The target is a DUF5655 domain-containing protein from Spirochaetia.

Target sequence: MDIQTFFASFPESYKIYLVVNEVIDALGPSVVQITTSQIRYTASHHFAYLWIPGRYQKGRVAPLVLSIPLPYVDATVEWKEVVEVSPKVFMHHKELWTSSDLDHRLVHILRSSYAQ

Starting binder sequence: MSLLAEVFERLDIEADSVPLESLEYFIQELREAREAGAPISEFKRISRQFARGFFPQASSEALDEILDAKEEAGDLGEVIDDDAEELARRRAQ

Predicted starting complex, target first:
């Protein structure tokens, strides 16, 4: 699947994605995989995921979610949810209602995941 | 069909989106629940926790339905063991 197909019915989500993708690209090399449900970014490990809540949920939901695995629970960002998926792996979900939600704190956490 | 394969197919999720270590942990938690004689509700709790981490878009009802069907068919223990064996083979490579 390609980016155009992934965002075809979600132009607001696409606009936010463009900003997120530029930030991730600036971190350094990564491999992008696009599935029907998620965009996955991989370097030394899978360090970021993007998904569209509106594809699966009705009502007023965020246009985009950024999910970041960390070996610890971060307290500096206001996360939608933090889930322990295995020992020392905590998935952090952040709602992105606009591109400004990708602030310096969130970028710092994203860089920390990238560097793991 | 294995439990992981059915979950990934039913929820339209790419299997390679989840690190091997996390799959191993999920399956081990299910095996420990079975060994403890846990009720189906515990298998559902474990599965929903796993899904909220990697597939938060996925339906909890779909997961529950898969587990209910395996329990009713008497297959649940076998499909968990099949996945454990497949994951062990992947680890050895």

All structures and binding outcomes here are computed predictions, with no affinity measurements behind them.

## Candidate 1

What does Y25S+P56E do to the starting binder?

Result: Predicted affinity falls sharply. In the starting design, binder Tyr25 on helix 2 lies against target Val85, Ser86 and Pro87, while the binder's loop residue Pro56 rests on target Trp51 and His93. The candidate has no reliable bound structure. Shrinking one side chain and charging the other probably spoils this packing, though their effects cannot be separated.

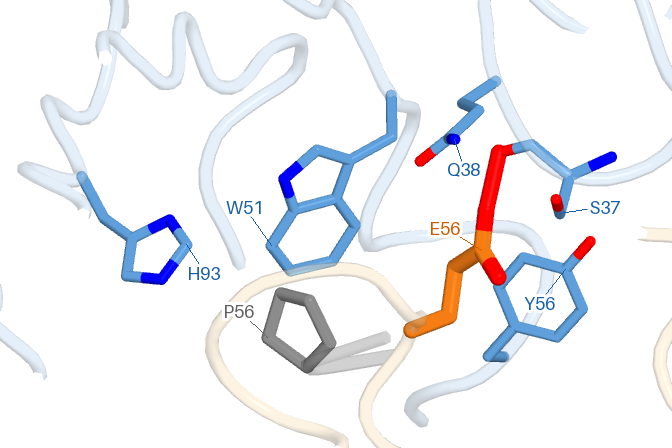
Binder mutation P56E, with the old side chain gray, the new one orange, and target residues including Trp51, Tyr56 and His93 blue. Throughout, dashed lines are the polar contacts of just the one model drawn; the description keeps to bonds found in a majority of the models.

## Candidate 2

How does the binder respond to the loop mutations E14Q+D16Y+F54R?

Result: They are predicted to weaken binding greatly. Originally, binder Glu14 touches target Thr35, binder Asp16 forms a salt bridge with target Arg40, and binder Phe54 covers target Val85 and Met91. The mutant cannot be placed with confidence. A charged arginine on that hydrophobic patch is a plausible cause, but it is not tested alone.

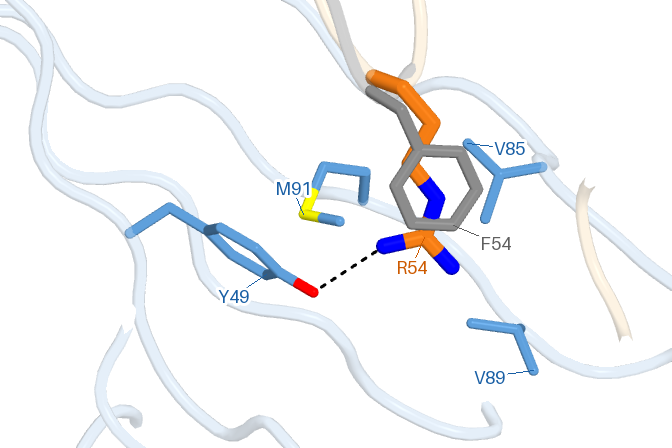
Binder mutation F54R with target Tyr49, Val85, Val89 and Met91.

## Candidate 3

What follows from D16H+Q57I, both in binder loops?

Result: The pair is predicted to be harmless, and the starting design remains the current lead. Binder His16 gives up the salt bridge to target Arg40 but keeps a backbone hydrogen bond to it. Binder Gln57 hydrogen-bonds to target Ser37 and touches Trp51 and Tyr56, whereas isoleucine leans on target Pro53 and Tyr56. Neither the salt bridge nor the Ser37 bond appears essential.

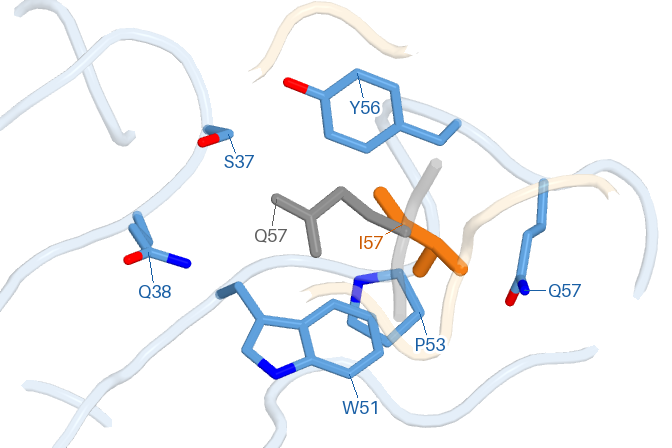
Binder mutation Q57I near target Ser37, Trp51, Pro53 and Tyr56.

## Candidate 4

Does D16H+Y25W change predicted affinity?

Result: Predicted affinity holds about level, and the current lead stays. Binder His16 again keeps only the backbone hydrogen bond to target Arg40. Binder Trp25 preserves tyrosine's contacts with target Val85, Ser86 and Pro87 and also reaches Glu84, suggesting that this surface accepts either large aromatic ring.

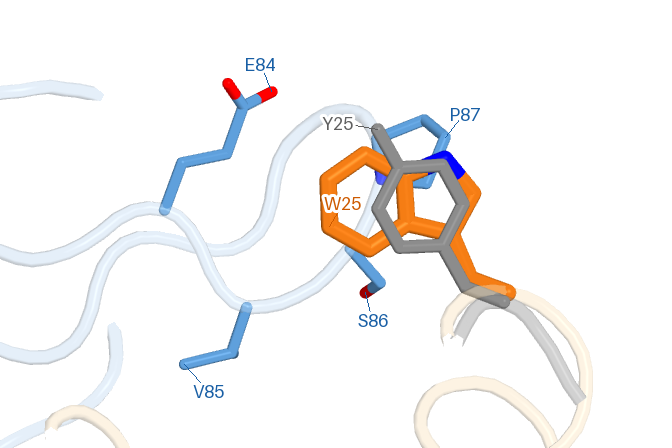
Binder mutation Y25W with target Glu84, Val85, Ser86 and Pro87.

## Candidate 5

How does Y25A+G53V, on binder helices 2 and 3, fare?

Result: It is predicted to be very harmful, and no dependable complex emerges. Alanine removes the binder ring that covers target Val85 through Pro87. Binder Gly53 only grazes target Val83, Val85, Met91 and His93, but having no side chain may be what lets its helix come so close. Lost packing, crowding by valine, or both could be responsible.

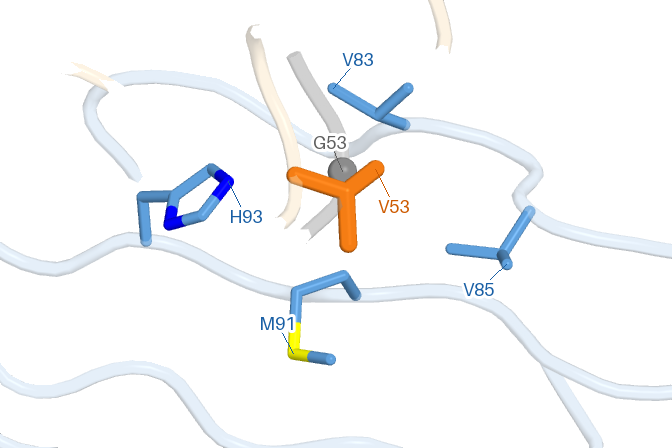
Binder mutation G53V with target Val83, Val85, Met91 and His93.

## Candidate 6

What is the effect of D12N+R52N+G53I?

Result: Predicted affinity decreases steeply. In the current lead, the binder's loop residue Asp12 hydrogen-bonds to target Thr36, and binder Arg52 on helix 3 makes a salt bridge with target Glu81 and a backbone hydrogen bond to His93. The new contacts are too uncertain to describe. Asparagine cannot supply arginine's charge, and isoleucine may be too bulky for the glycine site.

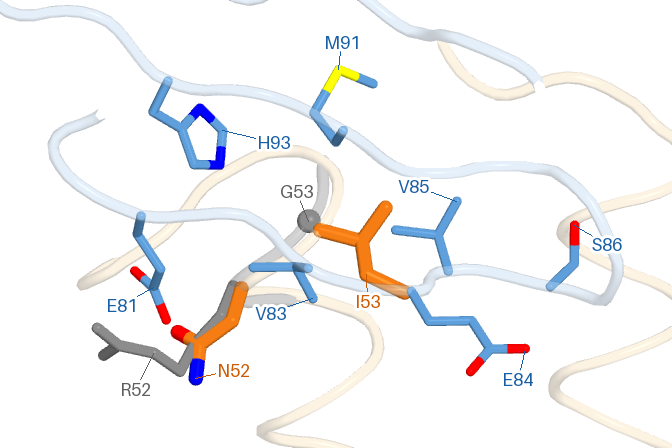
Binder mutations R52N+G53I, overlaid on the current lead's pose, near target Glu81, Val83, Met91 and His93.

## Candidate 7

What happens with I40L+R45E, both on binder helix 3?

Result: Predicted affinity rises, and this candidate becomes the current lead. Neither position makes lasting contact with the target before or after, so contacts do not explain the gain. An effect on the binder's own packing or charge is possible.

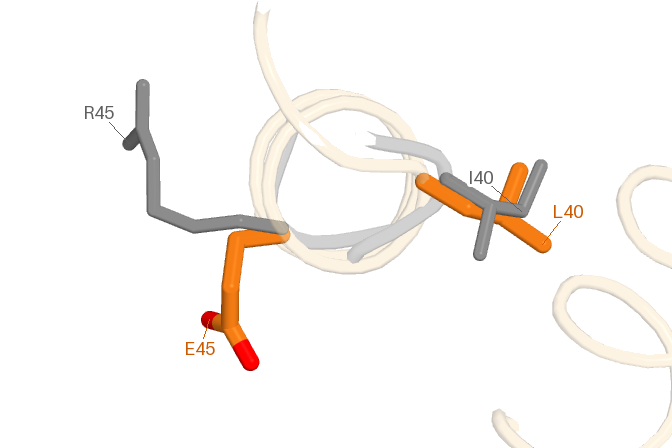
Binder mutations I40L+R45E, with no target residue near enough to draw.

## Candidate 8

How does adding V7I+S22A+E32R, on binder helices 1 and 2, turn out?

Result: The set is predicted to strengthen binding, and all three mutations are carried forward. Binder Ser22 merely brushes target Val85, Ser86 and Val89, while Ala22 settles against Val85, a natural partner for a methyl group. Binder Phe55 also gains contact with target Ser37. Binder positions 7 and 32 stay out of steady contact, but they may still share the credit.

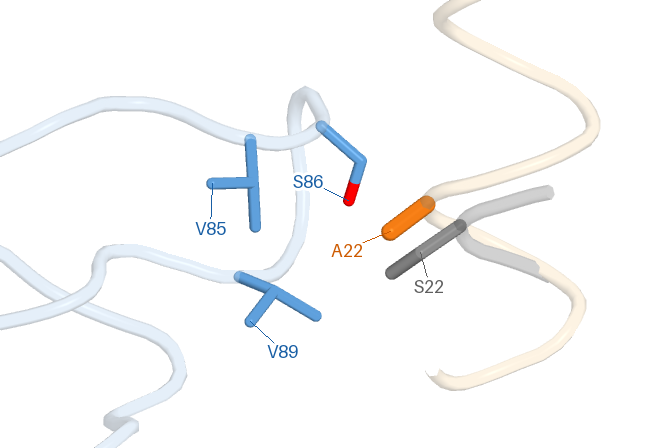
Binder mutation S22A with target Val85, Ser86 and Val89.

## Candidate 9

How does Y25S+F54Y compare with the current lead?

Result: Predicted affinity falls a long way. Binder Tyr54 keeps phenylalanine's packing against target Val85 and Met91 and adds a backbone hydrogen bond to Gln38. Binder Ser25, however, loses target Val85 and scarcely reaches Ser86 and Pro87, and nearby binder Glu21 lets go of target Ser86. The missing ring at position 25 is the likelier cause, although the hydroxyl added at 54 could contribute.

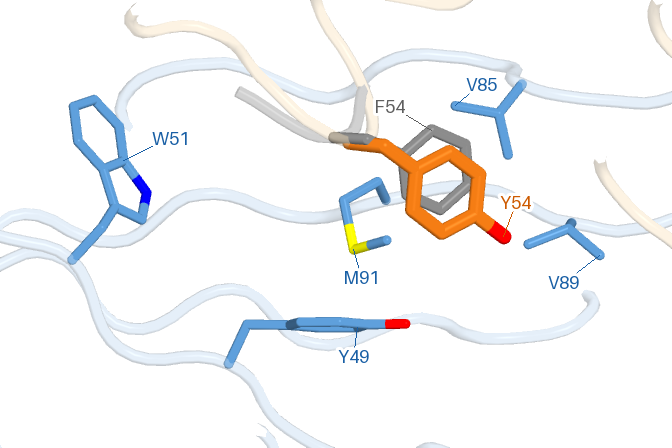
Binder mutation F54Y near target Tyr49, Trp51, Val85 and Met91.

## Candidate 10

What does E14D+G53Y+F54H do?

Result: It is predicted to be strongly harmful. The current lead has binder Glu14 against target Thr35, and binder Gly53 and Phe54 facing target Val85 and Met91. The candidate yields no trustworthy binding arrangement. Tyrosine may not fit where glycine sits, and the more polar histidine is probably a poorer match for the hydrophobic patch.

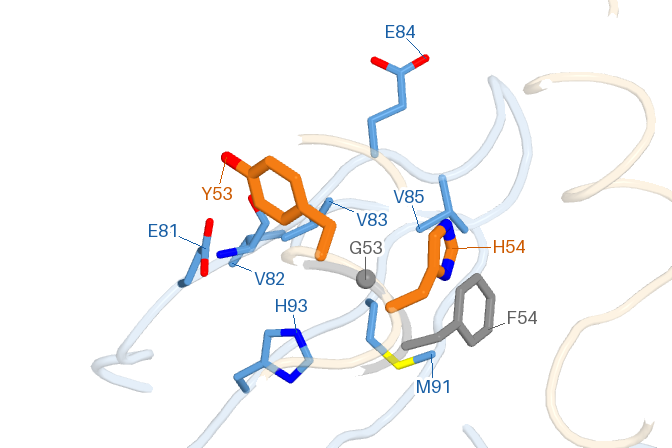
Binder mutations G53Y+F54H, overlaid on the current lead's pose, near target Val83, Val85, Met91 and His93.

## Candidate 11

What is expected from D16H+Y25S?

Result: The pair is predicted to weaken binding severely. Binder His16 keeps backbone hydrogen bonds to target Arg40 and His46 but loses the salt bridge. Binder Ser25 touches only target Ser86, giving up Val85 and Pro87. Since D16H is tolerated in candidates 3 and 4, albeit on an earlier design, the evidence points to the loss of Tyr25.

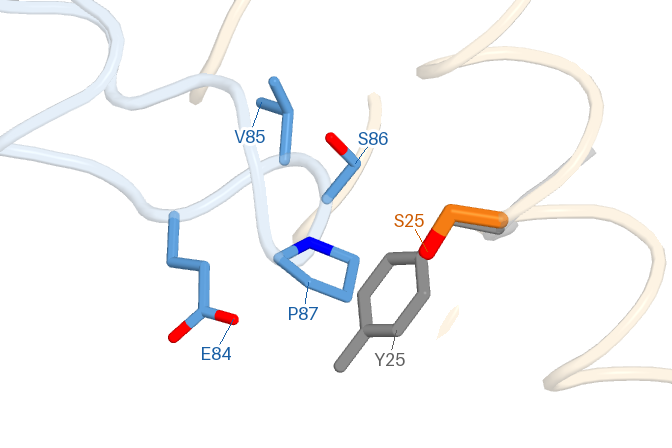
Binder mutation Y25S with target Glu84, Val85, Ser86 and Pro87.

## Candidate 12

What comes of replacing two binder glutamates with E14K+E21A?

Result: There is a large decrease in predicted affinity. Binder Lys14 still touches target Thr35. On helix 2, binder Glu21 hydrogen-bonds to target Ser86 and lies against Lys88, whereas alanine hardly reaches Ser86. Binder Asp16 also loses its salt bridge to target Arg40 and its bond to His46, and binder Ser17 its bond to Arg40. A positive charge near that arginine may unsettle the loop, adding to the losses at position 21.

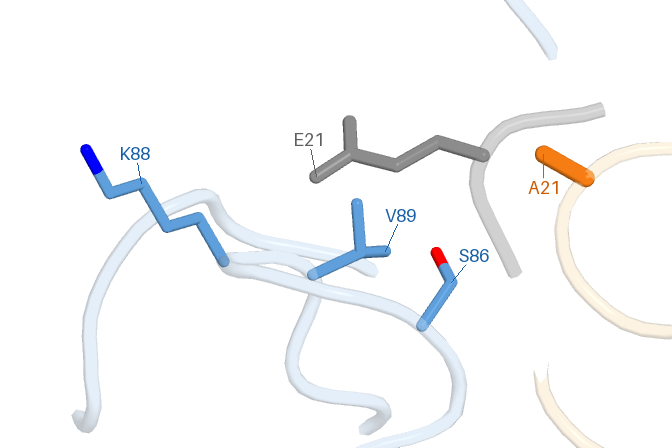
Binder mutation E21A with target Ser86, Lys88 and Val89.

## Candidate 13

How does A15P+R48Y, in a binder loop and helix 3, affect the design?

Result: It is predicted to be helpful, and both mutations join the current lead. Neither site steadily touches the target, before or after. Elsewhere, binder Asp12 gains a hydrogen bond to target Tyr56, and binder Ser17 and Arg52 gain packing against target Tyr49 and Glu81, respectively. Losses include the salt bridge from binder Asp16 to target Arg40. Proline may stiffen the loop in a useful shape, but its effect is not isolated.

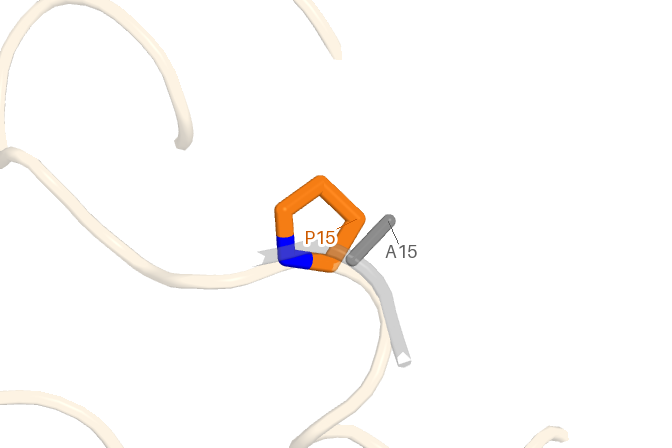
Binder mutation A15P, with no target residue near enough to draw.

## Candidate 14

Where does E21Q+Q57N leave predicted affinity?

Result: Predicted affinity decreases, so the current lead stands. Binder Glu21 now forms a salt bridge with target Lys88, which neutral glutamine trades for contact with Ser86. The shorter binder Asn57 keeps target Pro53 and Tyr56 but no longer reaches the target's Gln57. Binder Ser17 and Ala22 also lose packing. Both charge and reach may matter here.

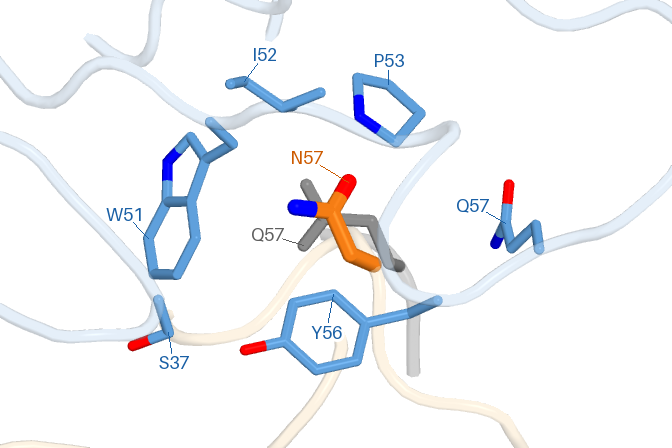
Binder mutation Q57N near target Trp51, Pro53, Tyr56 and Gln57.

## Candidate 15

What is the outcome of Y25H+G53D+F54K?

Result: Predicted affinity falls heavily, and the bound position becomes uncertain. In the current lead, binder Tyr25, Gly53 and Phe54 all lie around target Val85, the latter two also near Met91. Placing charges and a smaller, polar ring there probably costs both packing and favorable contact with water.

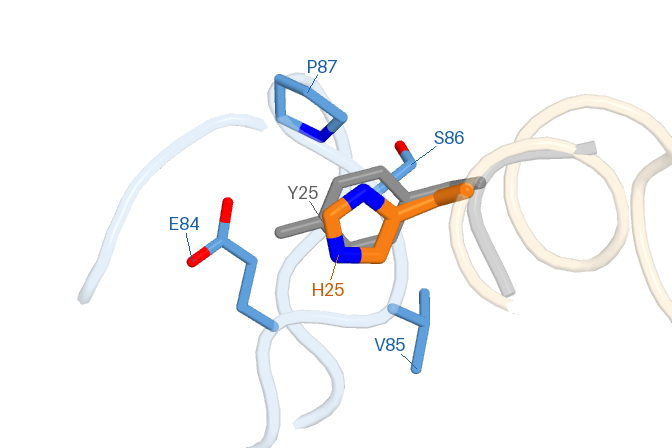
Binder mutation Y25H, overlaid on the current lead's pose, with target Glu84, Val85, Ser86 and Pro87.

## Candidate 16

How does the binder fare with S17F+E21R+R52V?

Result: These mutations are predicted to weaken binding greatly. The binder's loop residue Ser17 hydrogen-bonds to target Gln38, Arg40 and, by a backbone bond, Tyr49. Phenylalanine exchanges these bonds for packing against target Gln33, Thr35, Gln38 and Arg40. Binder Arg21 loses the salt bridge to target Lys88, and binder Val52 loses the one to target Glu81 while keeping the backbone bond to His93. The new packing apparently cannot repay the lost polar pairings.

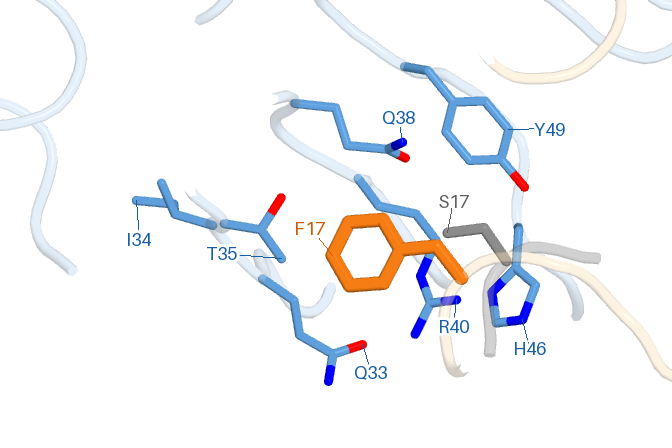
Binder mutation S17F near target Gln33, Thr35, Gln38, Arg40 and Tyr49.

## The final design

Candidate 13 is the best overall, with predicted binding far stronger than at the start. It carries V7I+A15P+S22A+E32R+I40L+R45E+R48Y.

Final binder sequence: MSLLAEIFERLDIEPDSVPLEALEYFIQELRRAREAGAPLSEFKEISYQFARGFFPQASSEALDEILDAKEEAGDLGEVIDDDAEELARRRAQ

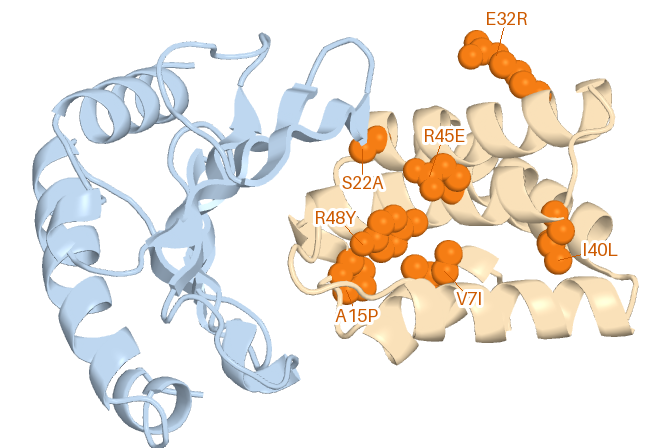
The final complex, with the target pale blue, the binder pale orange and side chains that differ from the start as orange spheres.

## What this target wants

The predictions favor nonpolar cover for the target surface around Val85, Pro87 and Met91. On the binder, that means a large aromatic at 25 (tyrosine or tryptophan), phenylalanine at 54 and glycine at 53, with alanine fitting at 22. Binder Phe55 and Pro56 extend the packing over target Trp51.

Around this center, the favored design pairs binder Glu21 with target Lys88 and binder Arg52 with target Glu81. Binder Asp12, Glu14 and Ser17 supply hydrogen bonds, while binder position 16 tolerates histidine and 57 tolerates isoleucine.

The changes to avoid appear to be a small residue at binder position 25, bulk at 53, charge at 53, 54 or 56, and loss of the acid at 21. The predicted gains come from keeping the main contact residues and mostly changing positions outside the interface. Because every candidate combines mutations, each single-position preference remains an inference.